Nanobody substitutions against DNA polymerase III subunit epsilon

The target is DNA polymerase III subunit epsilon from Boudabousia tangfeifanii, possibly just one domain of it. The site combines an exposed strand with a neighbouring acidic helix. All structures and binding effects here are model predictions, and experiments might show something different.

Target sequence: MPTPAQLLVPSFVAVDFETANRAGAESACQIALVSVVEGQIAGRYTTYLLPPEEYGHFEFTYLHGIDEETVANAPTWHEVAEDIADFVDQRPVYAHNASFDQGVWRALDRYYQLETMPPEFYCSYRTAQKLVPNLINYKLPTVVHALDPAFNLDHHQADSDAEACARIIIALQQKLKRLGY

Starting nanobody: QVQLQESGGGLVQAGGSLRLSCAASGRPLILYLMGWFRQAPGKEREFVATILFSGRRKYYTDSVKGRFTISRDNAKNTVYLQMNSLKPDDTAVYYCAASNTVTYPFSGESAYEYWGQGTQVTVSS

The predicted pose of the binder on its target:
Amino acid sequence: MPTPAQLLVPSFVAVDFETANRAGAESACQIALVSVVEGQIAGRYTTYLLPPEEYGHFEFTYLHGIDEETVANAPTWHEVAEDIADFVDQRPVYAHNASFDQGVWRALDRYYQLETMPPEFYCSYRTAQKLVPNLINYKLPTVVHALDPAFNLDHHQADSDAEACARIIIALQQKLKRLGY
Amino acid sequence: QVQLQESGGGLVQAGGSLRLSCAASGRPLILYLMGWFRQAPGKEREFVATILFSGRRKYYTDSVKGRFTISRDNAKNTVYLQMNSLKPDDTAVYYCAASNTVTYPFSGESAYEYWGQGTQVTVSS
Repeated sequence: MPTPAQLLVPSFVAVDFETANRAGAESACQIALVSVVEGQIAGRYTTYLLPPEEYGHFEFTYLHGIDEETVANAPTWHEVAEDIADFVDQRPVYAHNASFDQGVWRALDRYYQLETMPPEFYCSYRTAQKLVPNLINYKLPTVVHALDPAFNLDHHQADSDAEACARIIIALQQKLKRLGY
Repeated sequence: QVQLQESGGGLVQAGGSLRLSCAASGRPLILYLMGWFRQAPGKEREFVATILFSGRRKYYTDSVKGRFTISRDNAKNTVYLQMNSLKPDDTAVYYCAASNTVTYPFSGESAYEYWGQGTQVTVSS
């Protein structure tokens, strides 16, 4: 969880992974990243991922719409990870349930023998819990609706989920600034 | 919405050099993946080079590797294509392209939303 000073940095990246199955975090089949600069959404990176063959069966198509055919010609993590690290550019990364997304990133790097993990990885779920008490829950749709009600979330779509995470952090930054931090 | 304007094209002898520029306006260039494409007479437009947001990662089509260098100057809002050891086969209209979303593969035209009008490069034998 970031300190107020860490949360108030001028630039960060939000990330969301989709995975093909529960058998392994290596089963990532999509990543989306949203860059934020000075409180504004700036750039995006979105790609399907071809999971390793032993993790390439799909159990979650009903949620995210991705199946074996969708990713048949997609790059592997090995082919895109350094480009993604370049997009992150050593900035803090947020995910809504960071233990999941950080675990996926770590598993992919270990599988492909890479070191692309962002240096700072924070959780928008836990950060929202601390700064916005008394929501009915802290699932992504609930938190983004409370903090940015005009945003139309297409939940379980990685690009929409990553943008929701980015908007949550922007709103929390604004809240801290209004409180004098 | 970013607007792109190429310049620096012209006539050059084989073995010569040219530097193309792509000036961006309306939005900061740092927000964009930038690329160069070219279209020779009677051919489809083809990928030449791309440069990612920071300028550290660059990609080239095989026929230009070692001869062409893409670079960006985000402070001047400009992308460059330095073309050395030019060959008659490099004769084409060169287009600058941009996208604020990286979609794999970024060597394809569909990865880019914004395009310049093109600049003619002619390499005489």

Numbering is sequential along each chain, not by an antibody scheme. At the start, the binder's CDR3 pairs backbone to backbone with target strand residues Arg44 and Thr46, while CDR2 faces Glu82, Asp83, Asp86 and Phe87 on the helix. Substitutions are always in the binder, and each variant is built on and compared with the best design so far, the reference.

1. The variant modeled here is threonine 101 to aspartate, and it appears to enhance binding. In CDR3, Thr101 rests against target Arg44, whereas Asp101 hardly reaches it. A negative charge near arginine could help, though no salt bridge forms. The gain may instead be indirect: binder Thr103 now hydrogen-bonds to the backbone of target Thr46, and binder Phe106 meets target Tyr45. Asp101 is carried forward.

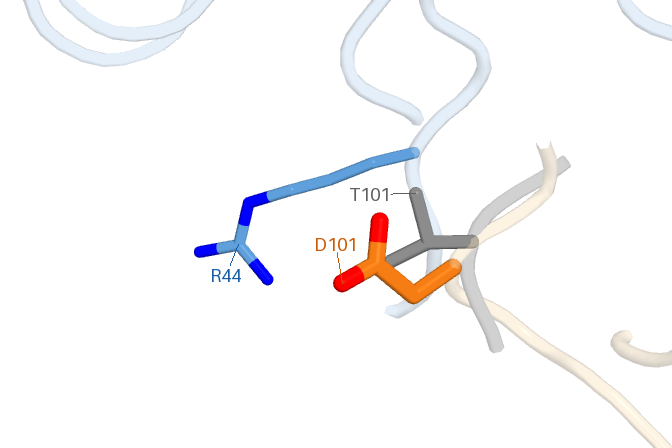
Threonine 101 to aspartate beside target Arg44, with the old side chain gray, the new one orange and the target's residues blue. Dashes in these pictures mark polar contacts in a single prediction; a bond that most other predictions lack is treated as absent in the text.

2. The binder with phenylalanine 53 to threonine is predicted to underperform the reference by a wide margin. In CDR2, Phe53 lies against target Phe87 and hydrogen-bonds through its backbone to Asp86. With threonine, the model finds no reliable docking. A small polar side chain probably cannot replace the hydrophobic ring contact.

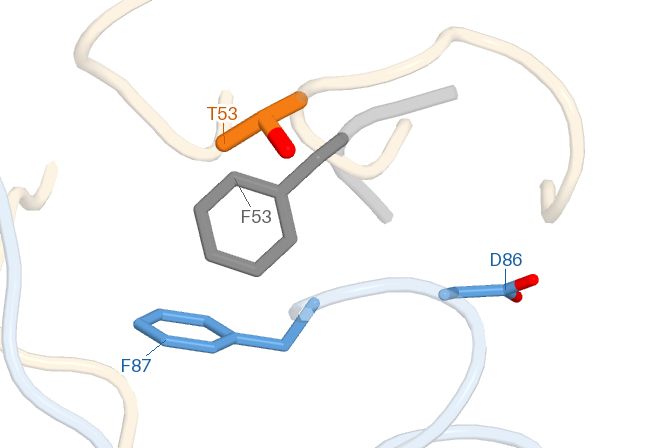
Phenylalanine 53 to threonine, with target Asp86 and Phe87.

3. In the model, arginine 57 to histidine compromises binding. Arg57, in CDR2, forms salt bridges with target Glu82 and Asp83, which histidine only grazes. Being shorter and mostly uncharged, histidine seems a poor partner for this acidic helix. Binder Thr103 also loses its hydrogen bond to the target strand.

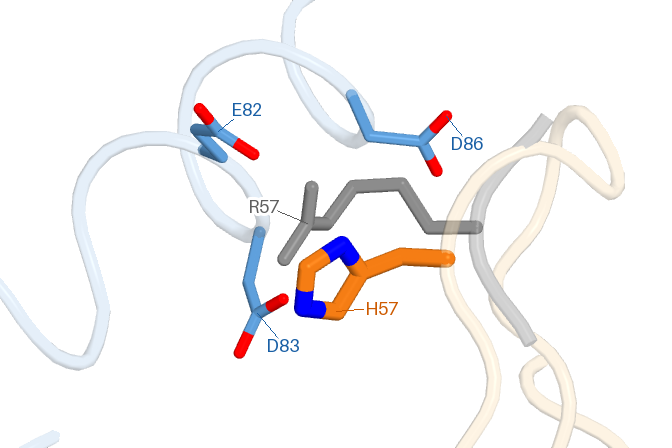
Arginine 57 to histidine, with target Glu82, Asp83 and Asp86.

4. With phenylalanine 53 to proline, predicted binding deteriorates sharply relative to the reference. No convincing complex emerges. Proline removes the ring that meets target Phe87, lacks a backbone NH to offer Asp86, and restricts the loop's shape. Any of these could contribute.

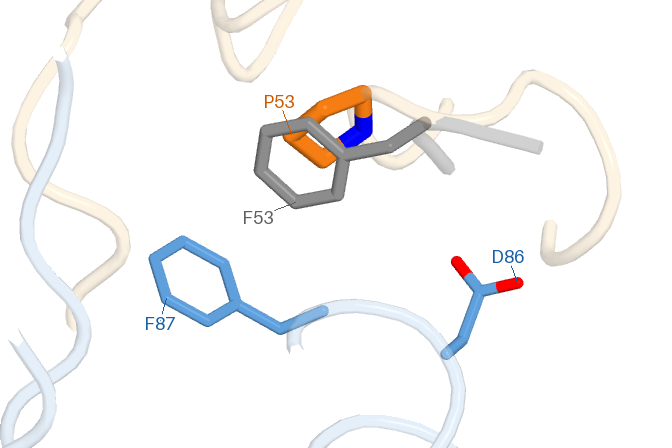
Phenylalanine 53 to proline, with target Asp86 and Phe87.

5. Here the modeled substitution is tyrosine 104 to phenylalanine, and it appears to leave binding essentially unaffected. Either ring at this CDR3 position sits against target Pro75 and Val80, so the hydroxyl seems dispensable for this nonpolar contact. The reference keeps Tyr104.

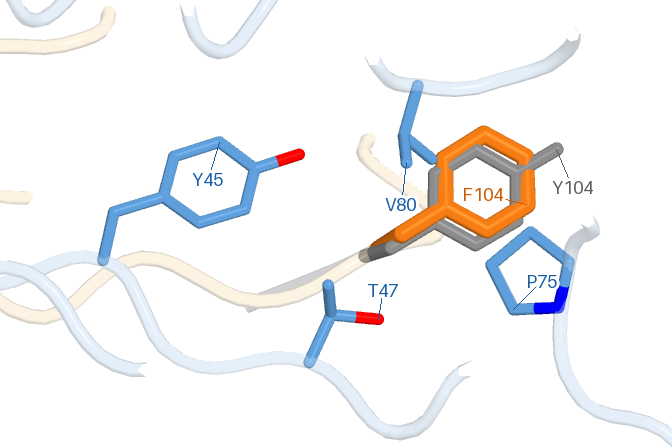
Tyrosine 104 to phenylalanine, with target Tyr45, Thr47, Pro75 and Val80.

6. The binder with phenylalanine 53 to tryptophan is predicted to outbind the reference by a wide margin. Trp53 keeps the backbone hydrogen bond to target Asp86 and the contact with Phe87, and now presses against Asp86 as well. The larger ring system plausibly covers more of the helix, outweighing binder Arg57's lost packing against target Asp83. Trp53 joins Asp101 in the reference.

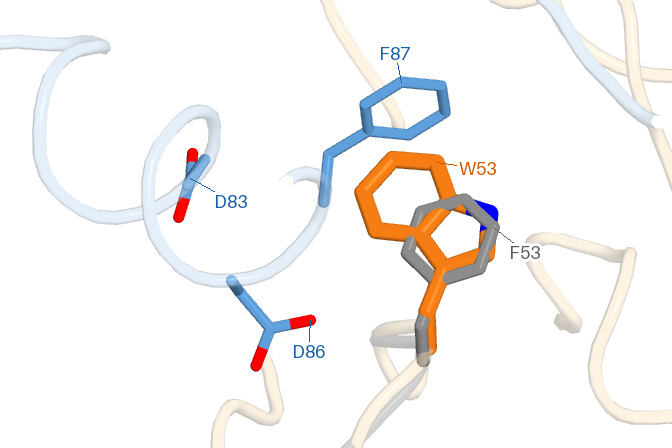
Phenylalanine 53 to tryptophan, with target Asp83, Asp86 and Phe87.

7. By the model's account, tryptophan 53 to glutamine severely compromises binding. The variant has no dependable bound position. Glutamine has length, but its flexible, polar side chain presumably cannot supply the broad surface that tryptophan lays over target Asp86 and Phe87.

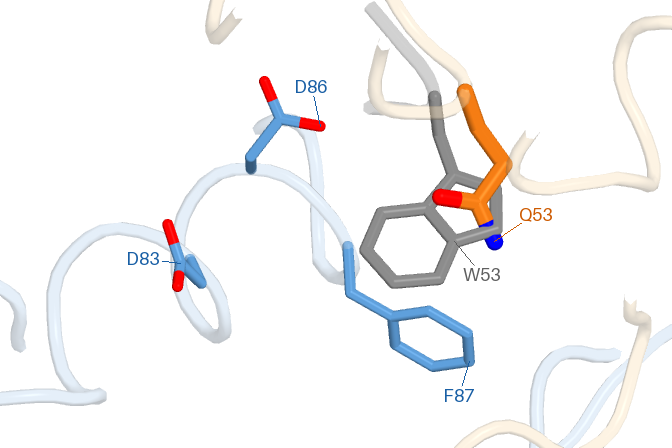
Tryptophan 53 to glutamine, laid onto the earlier design's pose, with target Asp83, Asp86 and Phe87.

8. For threonine 103 to isoleucine, predicted binding falls relative to the reference. Thr103, in CDR3, hydrogen-bonds to the backbone of target Thr46, while isoleucine makes only glancing contact. Both side chains are beta-branched, so the likely cost is losing the hydroxyl without gaining useful packing.

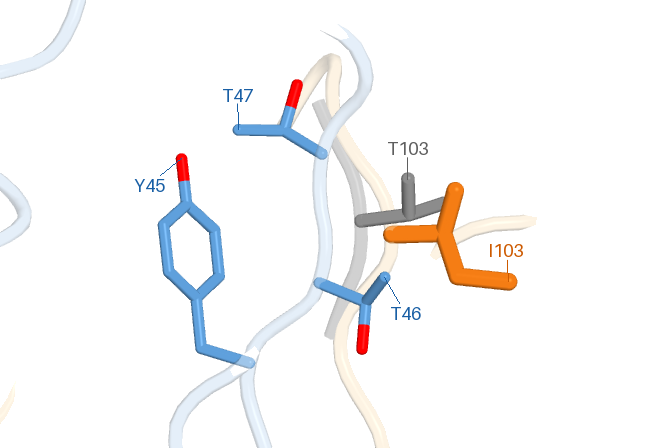
Threonine 103 to isoleucine, with target Tyr45, Thr46 and Thr47.

9. This variant combines leucine 52 to proline, asparagine 100 to aspartate, aspartate 101 to glutamate and tyrosine 104 to histidine, and the model suggests impaired binding. Glu101 gains a salt bridge with target Arg44, and His104 adds a hydrogen bond to Tyr45. However, Pro52 in CDR2 largely gives up leucine's packing against target Asp83 and Asp86, and Asp100 in CDR3 loses asparagine's hydrogen bond to the Ala42 backbone. Binder Trp53 also loses its backbone bond to target Asp86. The losses seem to outweigh the gains, but no single substitution can be blamed.

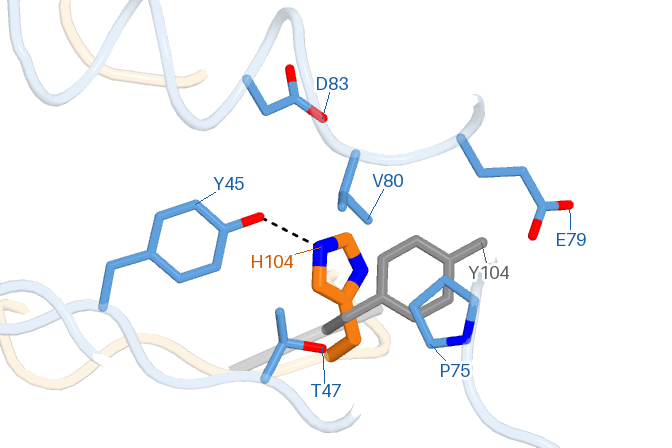
Tyrosine 104 to histidine, with target Tyr45, Thr47, Pro75 and Val80 among the residues drawn.

10. The binder with serine 54 to tyrosine is predicted to fall far short of the reference. Ser54, in CDR2, hydrogen-bonds to target Asp86 through both side chain and backbone. Tyrosine abandons those bonds and leans on Asp89, while neighbouring binder Trp53 also loses hold of Asp86. The bulky ring probably keeps the loop from seating closely on the helix.

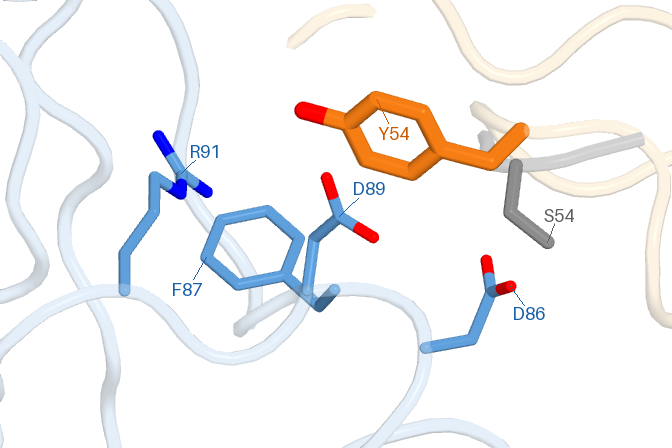
Serine 54 to tyrosine, with target Asp86, Phe87, Asp89 and Arg91.

11. In the prediction, tryptophan 53 to tyrosine badly weakens binding. Tryptophan's contacts with target Asp86 and Phe87 give way to an unresolved docking. Since phenylalanine docks from this position, aromatic character alone is apparently insufficient. Tyrosine's hydroxyl may be hard to accommodate here.

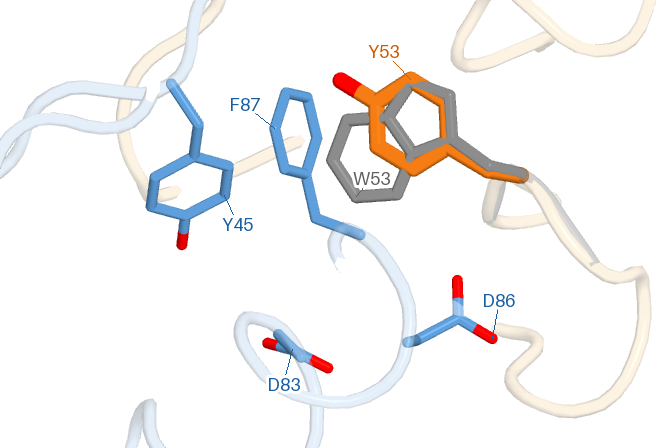
Tryptophan 53 to tyrosine, with target Tyr45, Asp83, Asp86 and Phe87.

12. With tryptophan 53 to methionine, serine 54 to asparagine, tyrosine 104 to valine and phenylalanine 106 to lysine together, predicted binding drops steeply. The model cannot place the binder with confidence. The variant alters the serine that bonds to target Asp86 and removes the rings covering Phe87, Pro75, Val80 and Tyr45. Losing so much aromatic surface is a plausible cause, although the individual effects cannot be separated.

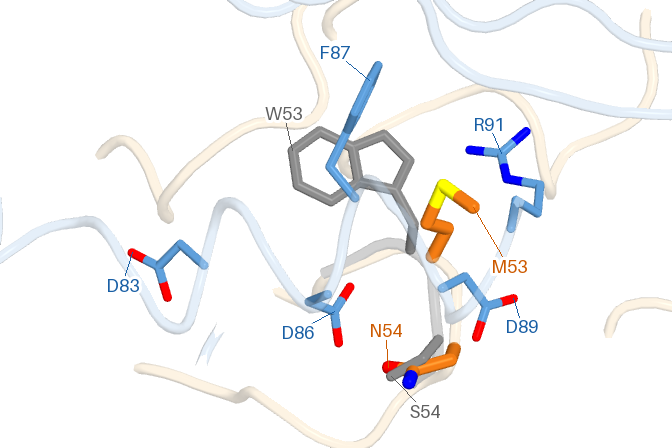
Tryptophan 53 to methionine and serine 54 to asparagine, laid onto the earlier design's pose, with target Asp83, Asp86, Phe87, Asp89 and Arg91.

13. What is modeled in this case is tyrosine 59 to phenylalanine, and it appears to impair binding. Both rings at this CDR2 position touch target Asp83, but only tyrosine can hydrogen-bond to it. Unlike the hydroxyl at binder position 104, this one has a carboxylate partner, which likely explains why removing it matters.

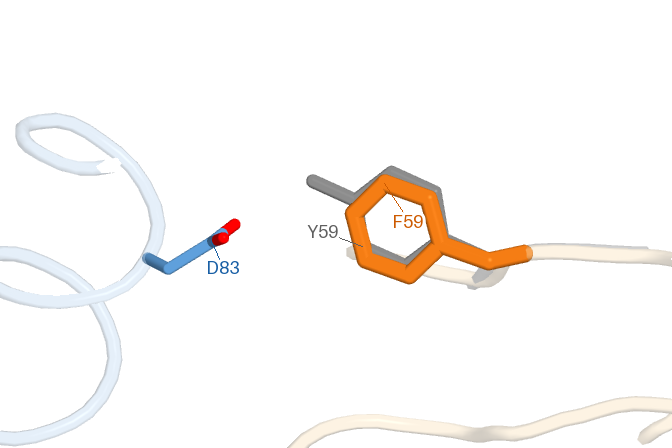
Tyrosine 59 to phenylalanine, with target Asp83.

14. The binder with leucine 31 to asparagine, leucine 52 to phenylalanine, aspartate 101 to threonine and threonine 103 to tyrosine is predicted to outbind the reference. In CDR1, Leu31's contact with target Ala42 gives way to Asn31 hydrogen-bonding to Ser35 and the Phe87 backbone. Phe52 retains contact with target Asp83 but not Asp86. The restored Thr101 hydrogen-bonds to target Arg44, and Tyr103 lies along Thr46 and reaches Asp159 with a hydrogen bond. Binder Trp53 also adjusts, meeting target Tyr45 and trading its backbone bond to Asp86 for a bond to the Asp83 backbone. The wider polar network may explain the gain, but the credit belongs to the set. All four substitutions are carried forward with Trp53.

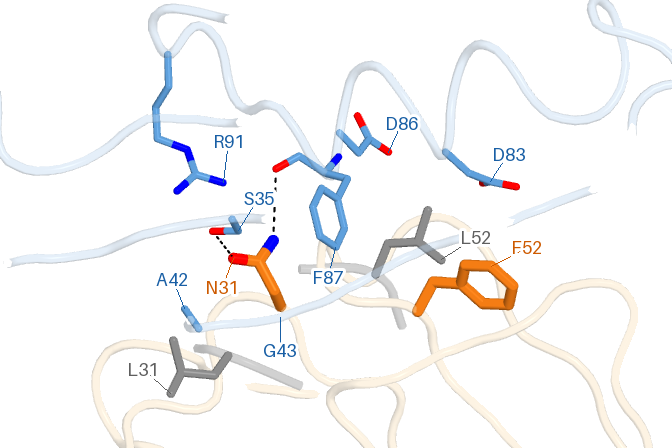
Leucine 31 to asparagine and leucine 52 to phenylalanine, with target Ser35, Ala42, Asp83, Asp86 and Phe87 among the residues drawn.

15. According to the model, combining asparagine 31 to phenylalanine, phenylalanine 52 to tyrosine, valine 102 to leucine and tyrosine 104 to aspartate greatly compromises binding. No credible pose remains. Phe31 cannot reproduce asparagine's side-chain hydrogen bonding, and Asp104 puts a charge where a ring covered target Pro75 and Val80. Those are reasonable suspects, but the changes beside target Asp83 and at strand-pairing binder position 102 could also contribute.

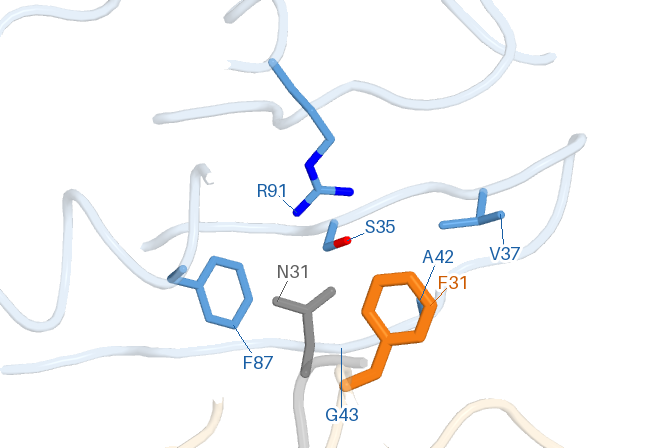
Asparagine 31 to phenylalanine, laid onto the earlier design's pose, with target Ser35, Val37, Ala42, Gly43, Phe87 and Arg91.

16. For isoleucine 30 to aspartate, arginine 57 to asparagine, valine 102 to glutamine and tyrosine 103 to histidine, predicted binding deteriorates greatly. Again the docking is uncertain. Ile30, in CDR1, only brushes target Ala42, but the others have more to lose: Arg57's salt bridge with target Asp83, Val102's packing against Tyr45, and Tyr103's bond to Asp159. The set also makes the binder more negative, which may suit an acidic site poorly. No substitution is isolated.

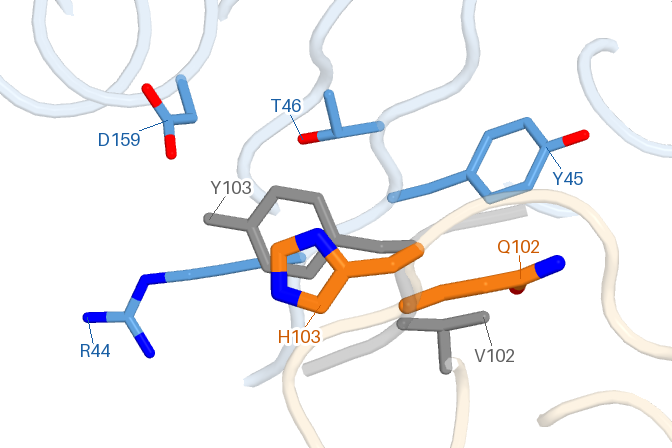
Valine 102 to glutamine and tyrosine 103 to histidine, with target Arg44, Tyr45, Thr46 and Asp159.

17. This variant models isoleucine 30 to phenylalanine, serine 54 to glycine, tyrosine 104 to histidine and proline 105 to leucine, and binding appears about unchanged. Phe30 finds target Val37 and Arg91, while Gly54 loses serine's hydrogen bond to Asp86. His104 keeps the backbone pairing with target Thr46 and bonds to Tyr45, but lets go of Val80. Position 105 in CDR3 makes little contact either way. Gains and losses may cancel, and the reference stands.

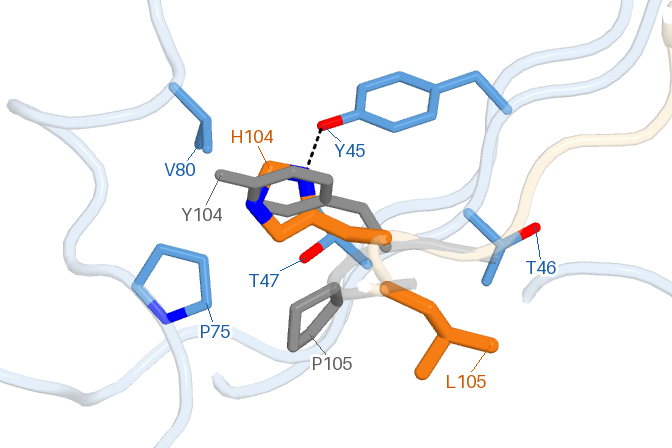
Tyrosine 104 to histidine and proline 105 to leucine, with target Tyr45, Thr46, Thr47, Pro75 and Val80.

18. The binder with tryptophan 53 to tyrosine, now on the updated reference, is predicted to underperform it substantially. This time it docks. Tyr53 still touches target Phe87 and bonds through its backbone to Asp86, but loses tryptophan's packing against Tyr45 and Asp86 and its bond to the Asp83 backbone. Binder Asn31 also loses contact with target Phe87. Tryptophan's shape and ring NH seem to suit this spot in a way tyrosine cannot copy.

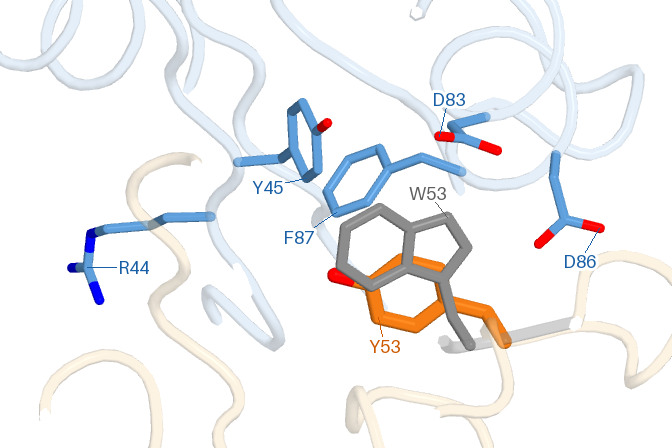
Tryptophan 53 to tyrosine, with target Arg44, Tyr45, Asp83, Asp86 and Phe87.

The best design overall is variant 14, which has a confidently modeled interface and is predicted to bind far better than the start. It differs from the start at Asn31, Phe52, Trp53 and Tyr103, with position 101 back to threonine.

Final nanobody: QVQLQESGGGLVQAGGSLRLSCAASGRPLINYLMGWFRQAPGKEREFVATIFWSGRRKYYTDSVKGRFTISRDNAKNTVYLQMNSLKPDDTAVYYCAASNTVYYPFSGESAYEYWGQGTQVTVSS

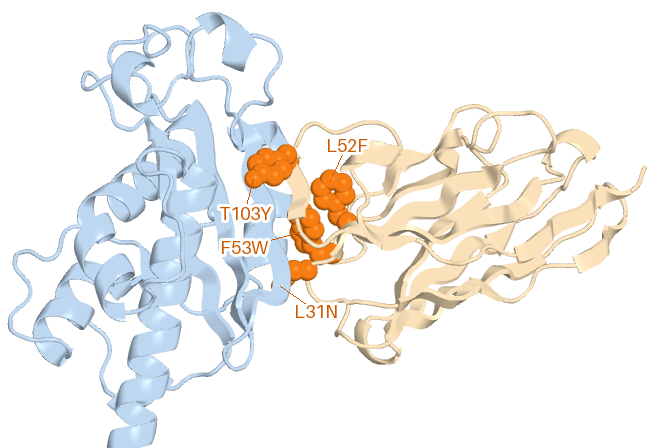
The whole final complex, with the target pale blue, the binder pale orange and side chains that differ from the start as orange spheres.

The predictions favor a binder that holds both the helix and the strand. On the helix, the clearest preference is tryptophan at binder position 53, against target Asp86, Phe87 and nearby Tyr45. Around it, they favor a small residue such as Ser54 beside target Asp86, and a long, positive Arg57 for Asp83. Binder Tyr59's hydroxyl helps where tested, although its bond to target Asp83 is not seen in the final model.

Along the strand, the favored designs pair binder Asn100, Val102 and Tyr104 with the backbone of target Arg44 and Thr46. They place a short polar residue at 101, a hydrogen-bonding side chain at 103, and a ring at 104 over target Pro75 and Val80. Binder Asn31, Phe52 and Tyr103 are supported only as part of a group.

The predictions argue against threonine, proline, glutamine or tyrosine at 53, a bulky tyrosine at 54, histidine at 57 and isoleucine at 103. They also suggest that an added salt bridge is no guarantee of better binding when packing and hydrogen bonds are lost elsewhere.